# Fitting an antibody to a helix-hairpin-helix domain

A site that sets exposed hydrocarbon beside charged side chains and open backbone poses a mixed problem: a binder must cover the greasy parts without stripping water from polar groups it cannot satisfy. Here the site belongs to a helix-hairpin-helix domain-containing protein from Congzhengia, and the binder is an antibody Fv. All structures and effects on binding are computed, not measured.

Target sequence: MQNVNRSVIMQPENDVTFDQPQPEAVQSAVPQVININTATKEELMLLSGIGADKAEKIIEYREKEPFKKPKDITKVKGIGEKTYEALADKICVE

Starting Fv: VH: QVQLQQSGAEVKKPGSSVKVSCKASGGNFRNNDISWVRQAPGQGLEWMGGIALYDGTANYAQKFQGRVTITADESTSTAYMELSSLRSEDTAVYYCAQSQPFIVVIPYWGKGTLVTVSS VL: SYVLTQPPSASGTPGQRVAISCSGSNSNDGLYPMHWYQQLPGAAPKLLIYSASNRASGVPDRFSGSNSGTSASLAISRLQSEDEADYYCAAYDDSGSEWVFGGGTKVTVL

Co-folded model of the target and the binder:
Amino acid sequence: MQNVNRSVIMQPENDVTFDQPQPEAVQSAVPQVININTATKEELMLLSGIGADKAEKIIEYREKEPFKKPKDITKVKGIGEKTYEALADKICVE
Amino acid sequence: QVQLQQSGAEVKKPGSSVKVSCKASGGNFRNNDISWVRQAPGQGLEWMGGIALYDGTANYAQKFQGRVTITADESTSTAYMELSSLRSEDTAVYYCAQSQPFIVVIPYWGKGTLVTVSS
Amino acid sequence: SYVLTQPPSASGTPGQRVAISCSGSNSNDGLYPMHWYQQLPGAAPKLLIYSASNRASGVPDRFSGSNSGTSASLAISRLQSEDEADYYCAAYDDSGSEWVFGGGTKVTVL
Repeated sequence: MQNVNRSVIMQPENDVTFDQPQPEAVQSAVPQVININTATKEELMLLSGIGADKAEKIIEYREKEPFKKPKDITKVKGIGEKTYEALADKICVE
Repeated sequence: QVQLQQSGAEVKKPGSSVKVSCKASGGNFRNNDISWVRQAPGQGLEWMGGIALYDGTANYAQKFQGRVTITADESTSTAYMELSSLRSEDTAVYYCAQSQPFIVVIPYWGKGTLVTVSS
Repeated sequence: SYVLTQPPSASGTPGQRVAISCSGSNSNDGLYPMHWYQQLPGAAPKLLIYSASNRASGVPDRFSGSNSGTSASLAISRLQSEDEADYYCAAYDDSGSEWVFGGGTKVTVL
């Protein structure tokens, strides 16, 4: 169906002056919240402070027991309260 | 949704400074990070630095440390990048771009501001 | 100090598949996953692929990304004339606290 990228034909929405409806937050280009029970290693690594090692440990933990609430991420070795506070509104379990 | 509106093109002499603005609208200003990325004619993209709007903390690429200052004004929802001691090599399009705090990707970009440095 | 290396150009005819590599200089535990941007002539960069292989919202499925070790690849299948653009890989280098962009690849549609 979409065999062309029409960005050149469609006017960019950066000029908000008055001739086009400005798109609201219709669609975020990337996820605003990351599900720590289902995200891939690379998706977990989008989270600041979560490198490859911590992402692997998150996956290892959830394979034994799924996280029941977002704060349970602190049960993973190397992830403490300070990290959780930075990430609390960027992660989910459902 | 955040929309980024940048200030207009500028022509500057060597040795002077330029301050480019980036007005963010359509969201909670403080819950955002703003990056500055430049592109010289025919060249690639080069990250200059950024600012976490929540607390005003700025971080700079090593190459620009000492010449660039990134600030923000919450009352006008505007971020600024100031580059001093301009040289002809600083002729470029300067983009502001926005990301969510603590999410390591830069998805939203302004249209850019052309800064020309010539005698 | 981390460097992302891309070929300066790539080309194909309509309908073909074009792939662009992005190679890191070293394995680096502090390097976040690579992202890909499209820059059409005269336009700002637009996010295509984030976190190695995920398409940004609205990006056609003929764009795909993959990674292996310190390298990434962007593939464009069913190449179309409007795909003629510059393509950049990027990653955040946590050790240097800087974003790093590759040098860019100009894709030409013959």

Numbering runs sequentially along each chain. Antibody residues carry VH or VL, and unprefixed residues are the target's. Each variant is made from, and compared with, the best design so far, called the parent.

At the start, CDR-H3 pairs its backbone with Leu46 and Ser48 and reaches both Lys90 and the target loop from Ser28 to Gln32. VL meets that loop too, and covers the helix bearing Glu42, Glu43, Met45 and Leu46.

## CDR-L2 and its neighbours

With VL N54R, predicted affinity rises, and this variant becomes the parent. The CDR-L2 asparagine only grazes Glu43, whereas arginine lies against it and forms a salt bridge. Added reach and a complementary charge probably account for the gain, though the pose also shifts, moving VL Ser51 off Leu46 and onto Glu43.

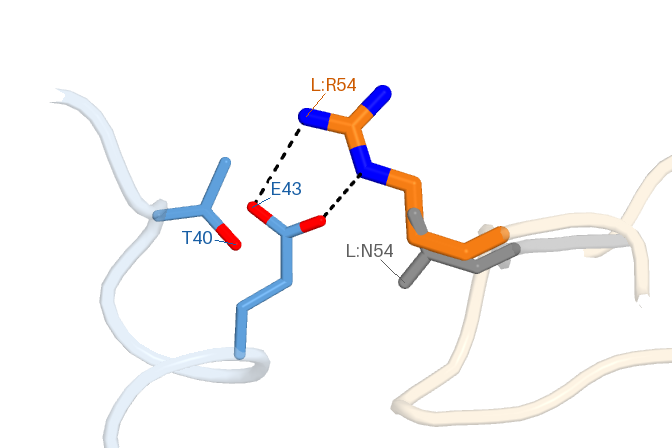
VL N54R beside Thr40 and Glu43, with the old side chain gray, the new one orange and target residues blue. Throughout, dashed lines are the polar contacts of just the one model drawn; a bond that most other predictions lack is treated as absent in the text.

The pair VH F102L and VL S51R is predicted to bind far more weakly. In the parent, VH Phe102 of CDR-H3 shares a backbone hydrogen bond with Ser48 and rests on Ser48 and Ala86, while VL Ser51 bonds to the backbone of Glu42. The variant cannot be placed reliably, and the two effects cannot be separated.

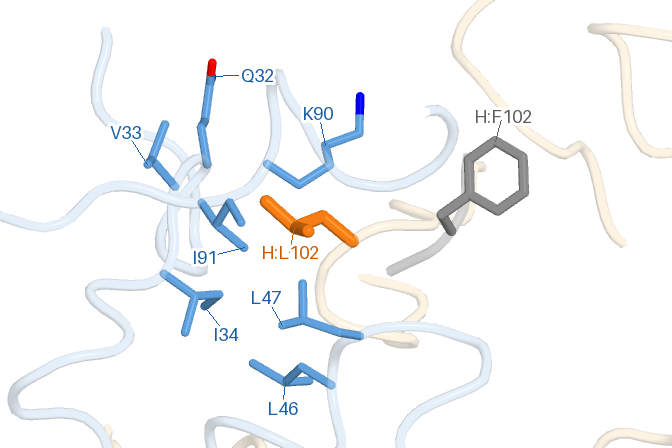
VH F102L overlaid on the parent's pose, near Ile34, Leu46, Leu47 and Lys90.

VL S51K alone makes predicted binding much weaker, leaving no trustworthy pose. Lysine would seem to suit Glu42 and Glu43, but the serine sits against both, close enough to hydrogen-bond to the Glu42 backbone. A long side chain probably cannot fit there, however attractive its charge.

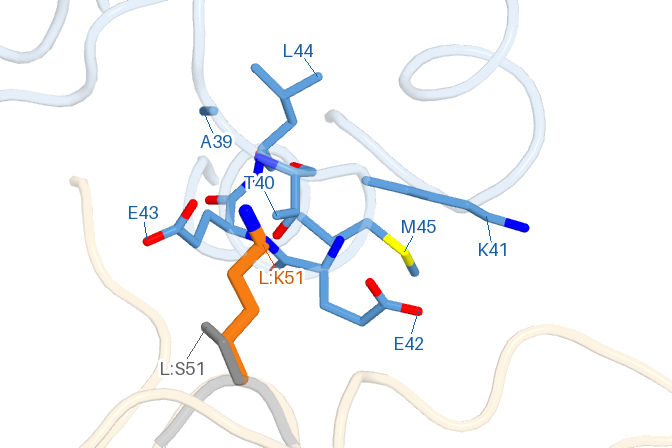
VL S51K overlaid on the parent's pose, near Lys41, Glu42 and Glu43.

Further along CDR-L2, VL A56W is far inferior by the score. The alanine's methyl group touches Ala29 in the target loop. No dependable complex emerges with tryptophan, whose indole may be too large for so close an approach.

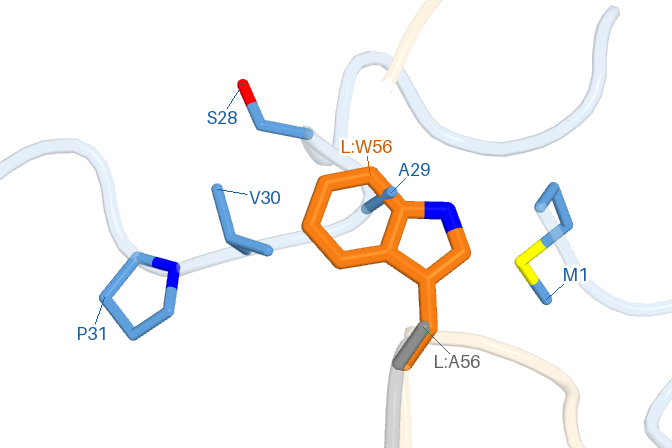
VL A56W overlaid on the parent's pose, along Ser28, Ala29, Val30 and Pro31.

## The surface around Met45 and Leu46

In CDR-L1, VL P33Y makes predicted affinity fall sharply. Proline lays its compact ring against Glu42 and Met45. Tyrosine adds bulk and frees the backbone, either of which could disturb this parent, but its placement is too uncertain to tell.

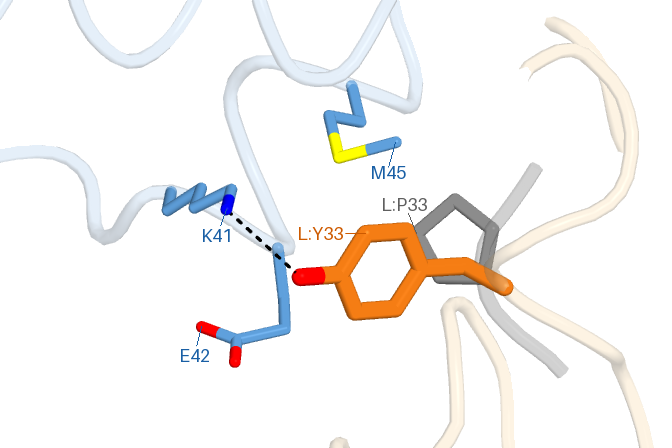
VL P33Y beside Lys41, Glu42 and Met45.

The framework mutation VL Y50K is predicted to destabilize the complex severely. The tyrosine spans Val30, Pro31 and Leu46, where the target's loop and helix form a shared nonpolar surface. Lysine yields no credible pose, plausibly because a flexible, charged chain covers that surface poorly.

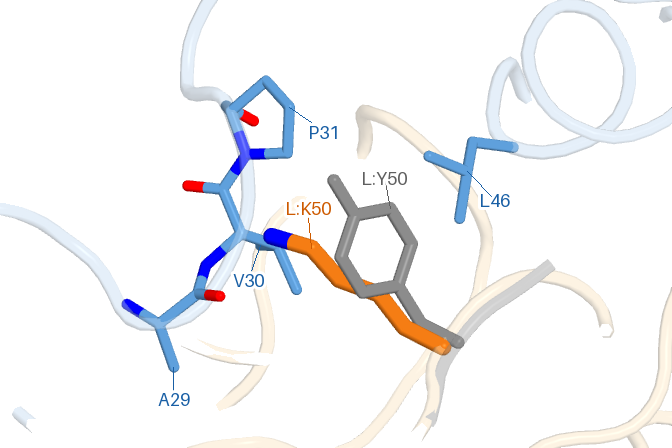
VL Y50K overlaid on the parent's pose, near Val30, Pro31 and Leu46.

## CDR-H3 and the target's loops

VH F102G is predicted to bind more tightly, and it joins VL N54R in the parent. Glycine gives up the packing against Ser48 and Ala86 but keeps the backbone hydrogen bond to Ser48 as the pose adjusts. Lost packing does not explain a gain; perhaps removing the ring lets the main chain settle more comfortably.

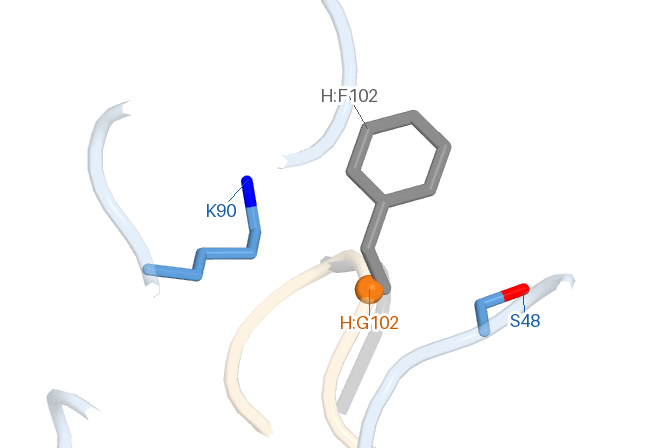
VH F102G near Ser48 and Lys90, with the earlier binder overlaid on the variant's pose.

Combining VH P107I with VL S57M gives much weaker predicted binding. In the parent, VH Pro107 touches Val30, while VL Ser57 hydrogen-bonds to Gln27 and pairs backbones with Ala29. Both replacements are bulkier and could crowd this target loop, but there is no reliable pose, and neither can be singled out.

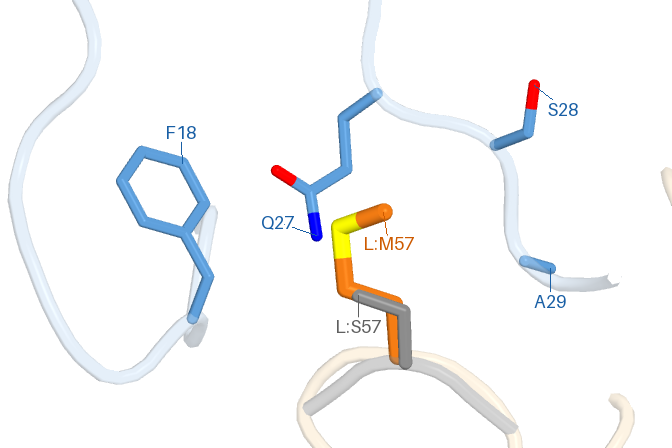
VL S57M overlaid on the parent's pose, near Gln27, Ser28 and Ala29.

On its own, VH P107E is inferior by the score. Glutamate hydrogen-bonds to Ser28 and the backbone of Ala29 and Val30, and packs against Ala29 in place of Val30. In the shifted pose, VH Tyr108 gains a bond to the Gln27 backbone and VL Asn67 loses one to Glu42. The new bonds may not repay the cost of dehydrating a carboxylate and losing proline's rigid fit.

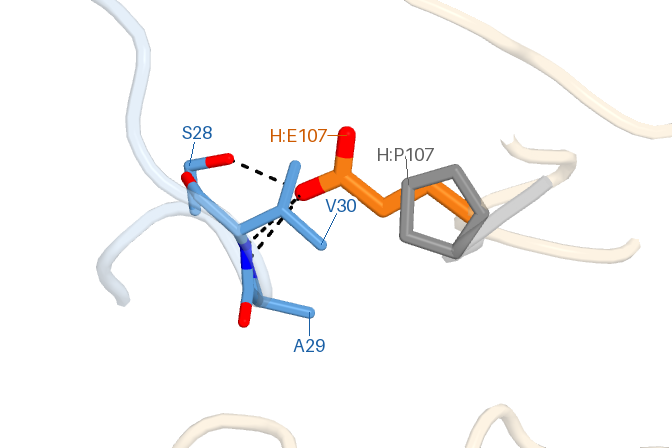
VH P107E beside Ser28, Ala29 and Val30.

## The patch formed by Val30 and Leu46

Predicted affinity falls steeply with VH V105T. This CDR-H3 valine contacts both Val30 and Leu46, and threonine keeps its shape while exchanging a methyl for a hydroxyl. The variant has no convincing pose, but so modest a change in size points to polarity as the likely trouble.

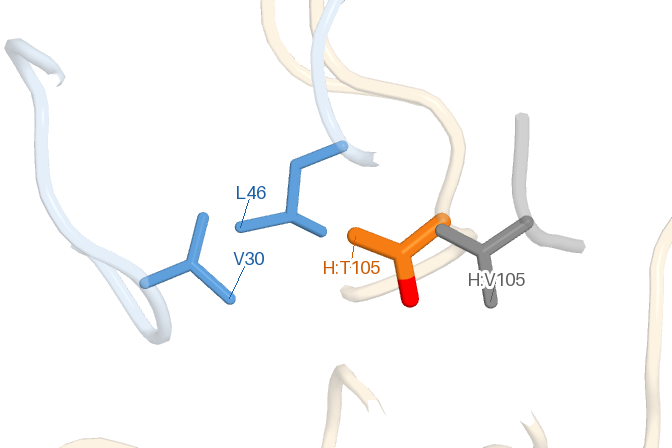
VH V105T beside Val30 and Leu46.

VL Y50A is predicted to bind much more weakly. Alanine touches only Ala29, giving up the tyrosine's hold on Val30, Pro31 and Leu46. The Fv shifts and finds some new contacts, but VH Gln100 loses its packing on Gln32 and VH Ile103 leaves Leu46. Taken with the lysine variant, this suggests that the position needs a broad, largely nonpolar face.

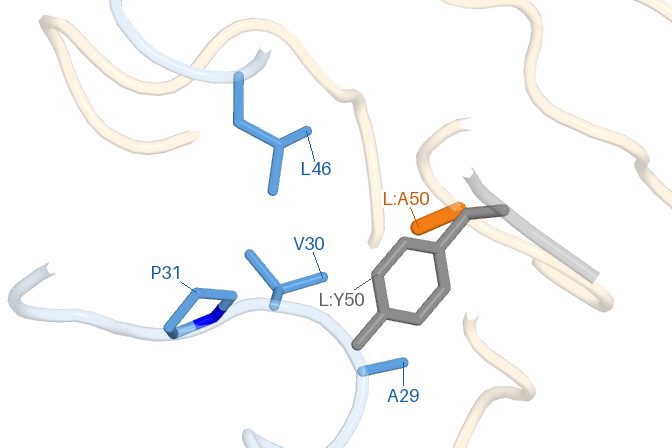
VL Y50A beside Ala29, Val30, Pro31 and Leu46.

## The VL loops around the helix

In CDR-L3, VL D94G weakens predicted binding. Neither aspartate nor glycine makes a lasting contact with the target, so the contacts offer no explanation. The pose does move, and an indirect effect on loop shape is possible.

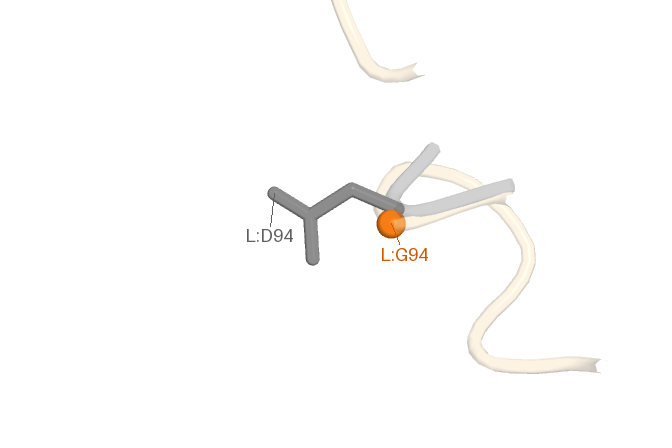
VL D94G, with no target residue near enough to be drawn.

VL Y32N is predicted to destabilize the complex. The CDR-L1 tyrosine lies on Met45 and hydrogen-bonds to the backbone of Gly49. Asparagine merely brushes Met45 and loses that bond, while VH Ile103 slips off Leu46. It appears too short to do either of the tyrosine's jobs.

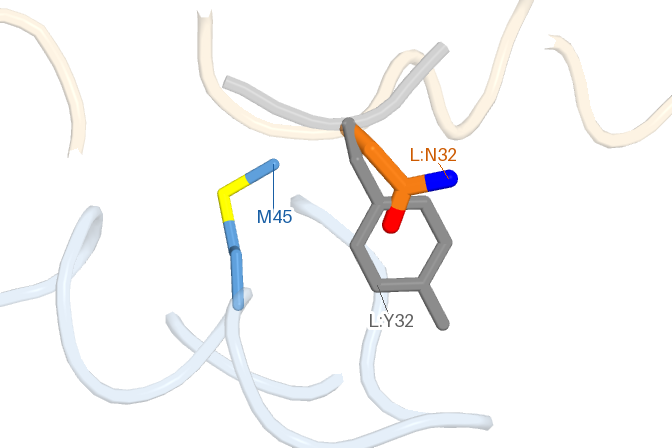
VL Y32N near Met45, with the earlier binder overlaid on the variant's pose.

With VL S51D, predicted affinity falls a long way, and no pose is well supported. The mutation would put a carboxylate where serine nestles against Glu42 and Glu43, so repulsion is likely. Since lysine also fares badly, small size and neutrality seem to be what this position needs.

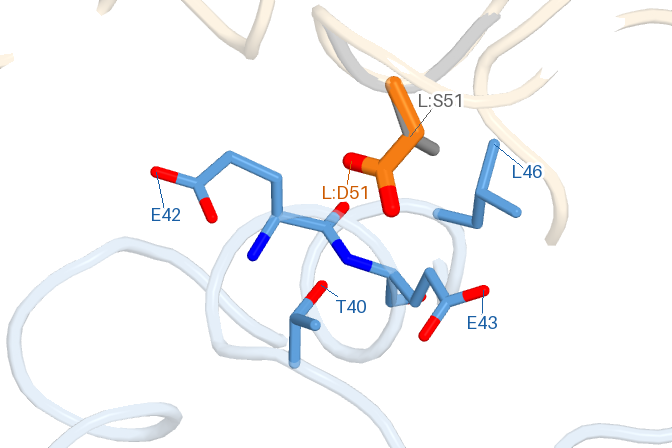
VL S51D overlaid on the parent's pose, near Glu42, Glu43 and Leu46.

## CDR-L1 and CDR-H3 from Met45 to Lys90

Together, VH I103G and VL Y32R are far inferior by the score. The first removes a side chain that lies against Leu46 and Lys90, and the second replaces the ring on Met45 with a charged chain. Either could cost nonpolar packing, but the variant's own contacts cannot be established.

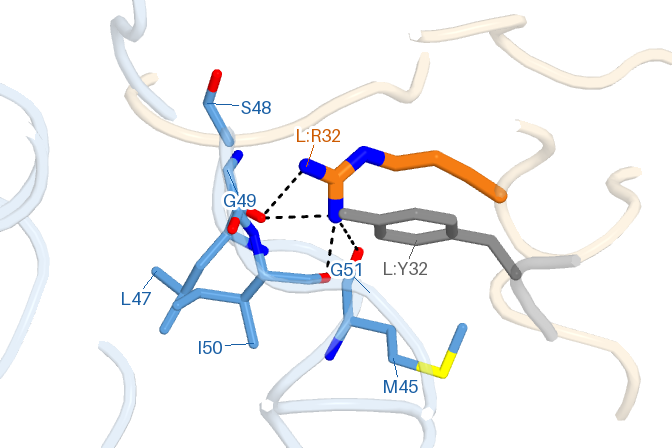
VL Y32R near Met45, Ser48 and Gly49.

VL P33Y, now on the parent carrying VH Gly102, is again predicted to bind far more weakly. This time there is a pose to inspect: tyrosine keeps proline's contact with Met45 but not with Glu42. VL Ser51 also leaves Glu43 and VL Asn67 loses its bond to Glu42, suggesting that the larger ring displaces VL from the acidic end of the helix.

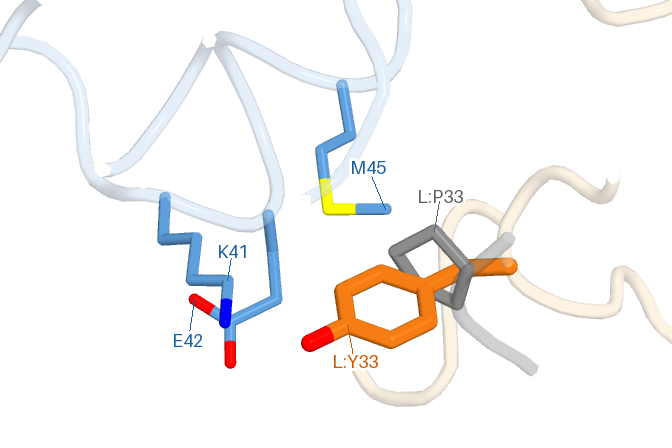
VL P33Y with Lys41, Glu42 and Met45.

Pairing VH P101K with VL P33Y makes predicted binding stronger, and both mutations pass into the parent. VH Pro101 scarcely reaches Lys90, whereas VH Lys101 hydrogen-bonds to it through its own backbone. In the shifted pose, VH Asn31 also bonds to Lys90 and VH Gln100 packs against it. VL Tyr33 touches both Glu42 and Met45, and VL Ser51 trades Glu43 for Leu46, though the VL Asn67 bond is again lost.

Only VH P101K separates this variant from the preceding one, so it makes the difference when the tyrosine is present. Two lysines offer no charge attraction, so release of proline's backbone constraint is the likelier cause. Whether the tyrosine helps or is merely tolerated is unknown, because VH P101K is not tested alone.

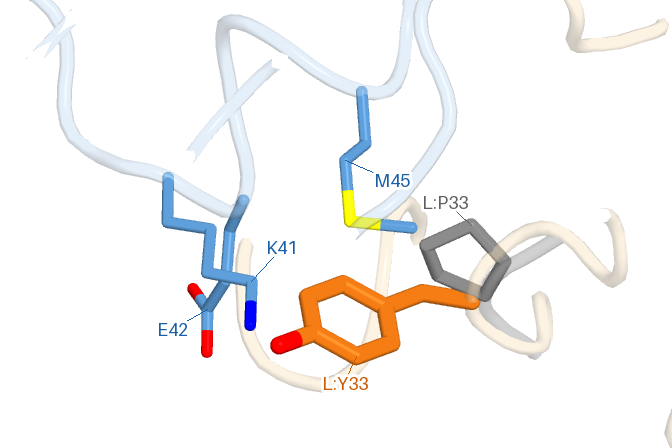
VL P33Y near Lys41, Glu42 and Met45, with the earlier binder overlaid on the variant's pose.

VH G102L with VL L31D is predicted to destabilize the complex greatly, and gives no reliable pose. Leucine restores bulk where glycine pairs with the Ser48 backbone, and aspartate puts charge where VL Leu31 skims Met45. Either could be responsible, since leucine at this VH position only ever appears alongside another mutation.

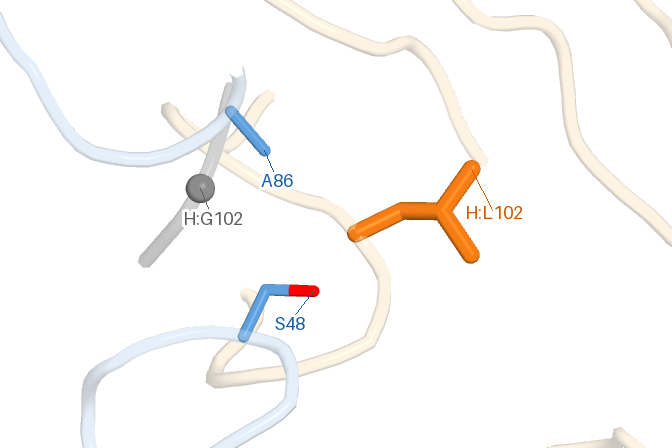
VH G102L overlaid on the parent's pose, near Ser48 and Ala86.

## The interface as a whole

The best design carries VH P101K, VH F102G, VL P33Y and VL N54R. It is far superior to the start by the score, although its modelled interface is only moderately confident.

Final Fv: VH: QVQLQQSGAEVKKPGSSVKVSCKASGGNFRNNDISWVRQAPGQGLEWMGGIALYDGTANYAQKFQGRVTITADESTSTAYMELSSLRSEDTAVYYCAQSQKGIVVIPYWGKGTLVTVSS VL: SYVLTQPPSASGTPGQRVAISCSGSNSNDGLYYMHWYQQLPGAAPKLLIYSASRRASGVPDRFSGSNSGTSASLAISRLQSEDEADYYCAAYDDSGSEWVFGGGTKVTVL

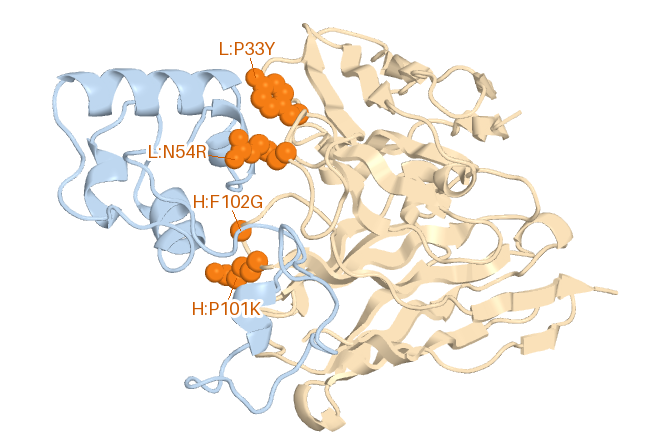
The final complex, with the target pale blue, the binder pale orange and side chains that differ from the start as orange spheres.

The predictions favor a nonpolar centre over Val30, Pro31 and Leu46, supplied by the ring of VL Tyr50 and by VH Ile103, VH Val105 and VH Pro107. Beside it, VH Val104 and VH Gly102 pair backbones with Leu46 and Ser48, the latter needing no side chain. Met45 and Gly49 suit VL Tyr32, an aromatic ring with a hydrogen-bonding tip.

At the edges, they favor a long cation at VL 54 for Glu43, a small neutral hydrogen-bonding residue at VL 51 for Glu42, and a backbone at VH 101 that can engage Lys90. Tyrosine at VL 33 is supported only together with VH Lys101. They disfavor added polarity in the centre, loss of the rings at VL 32 and VL 50, charge of either sign at VL 51, great bulk at VL 56, and glycine in place of VL Asp94.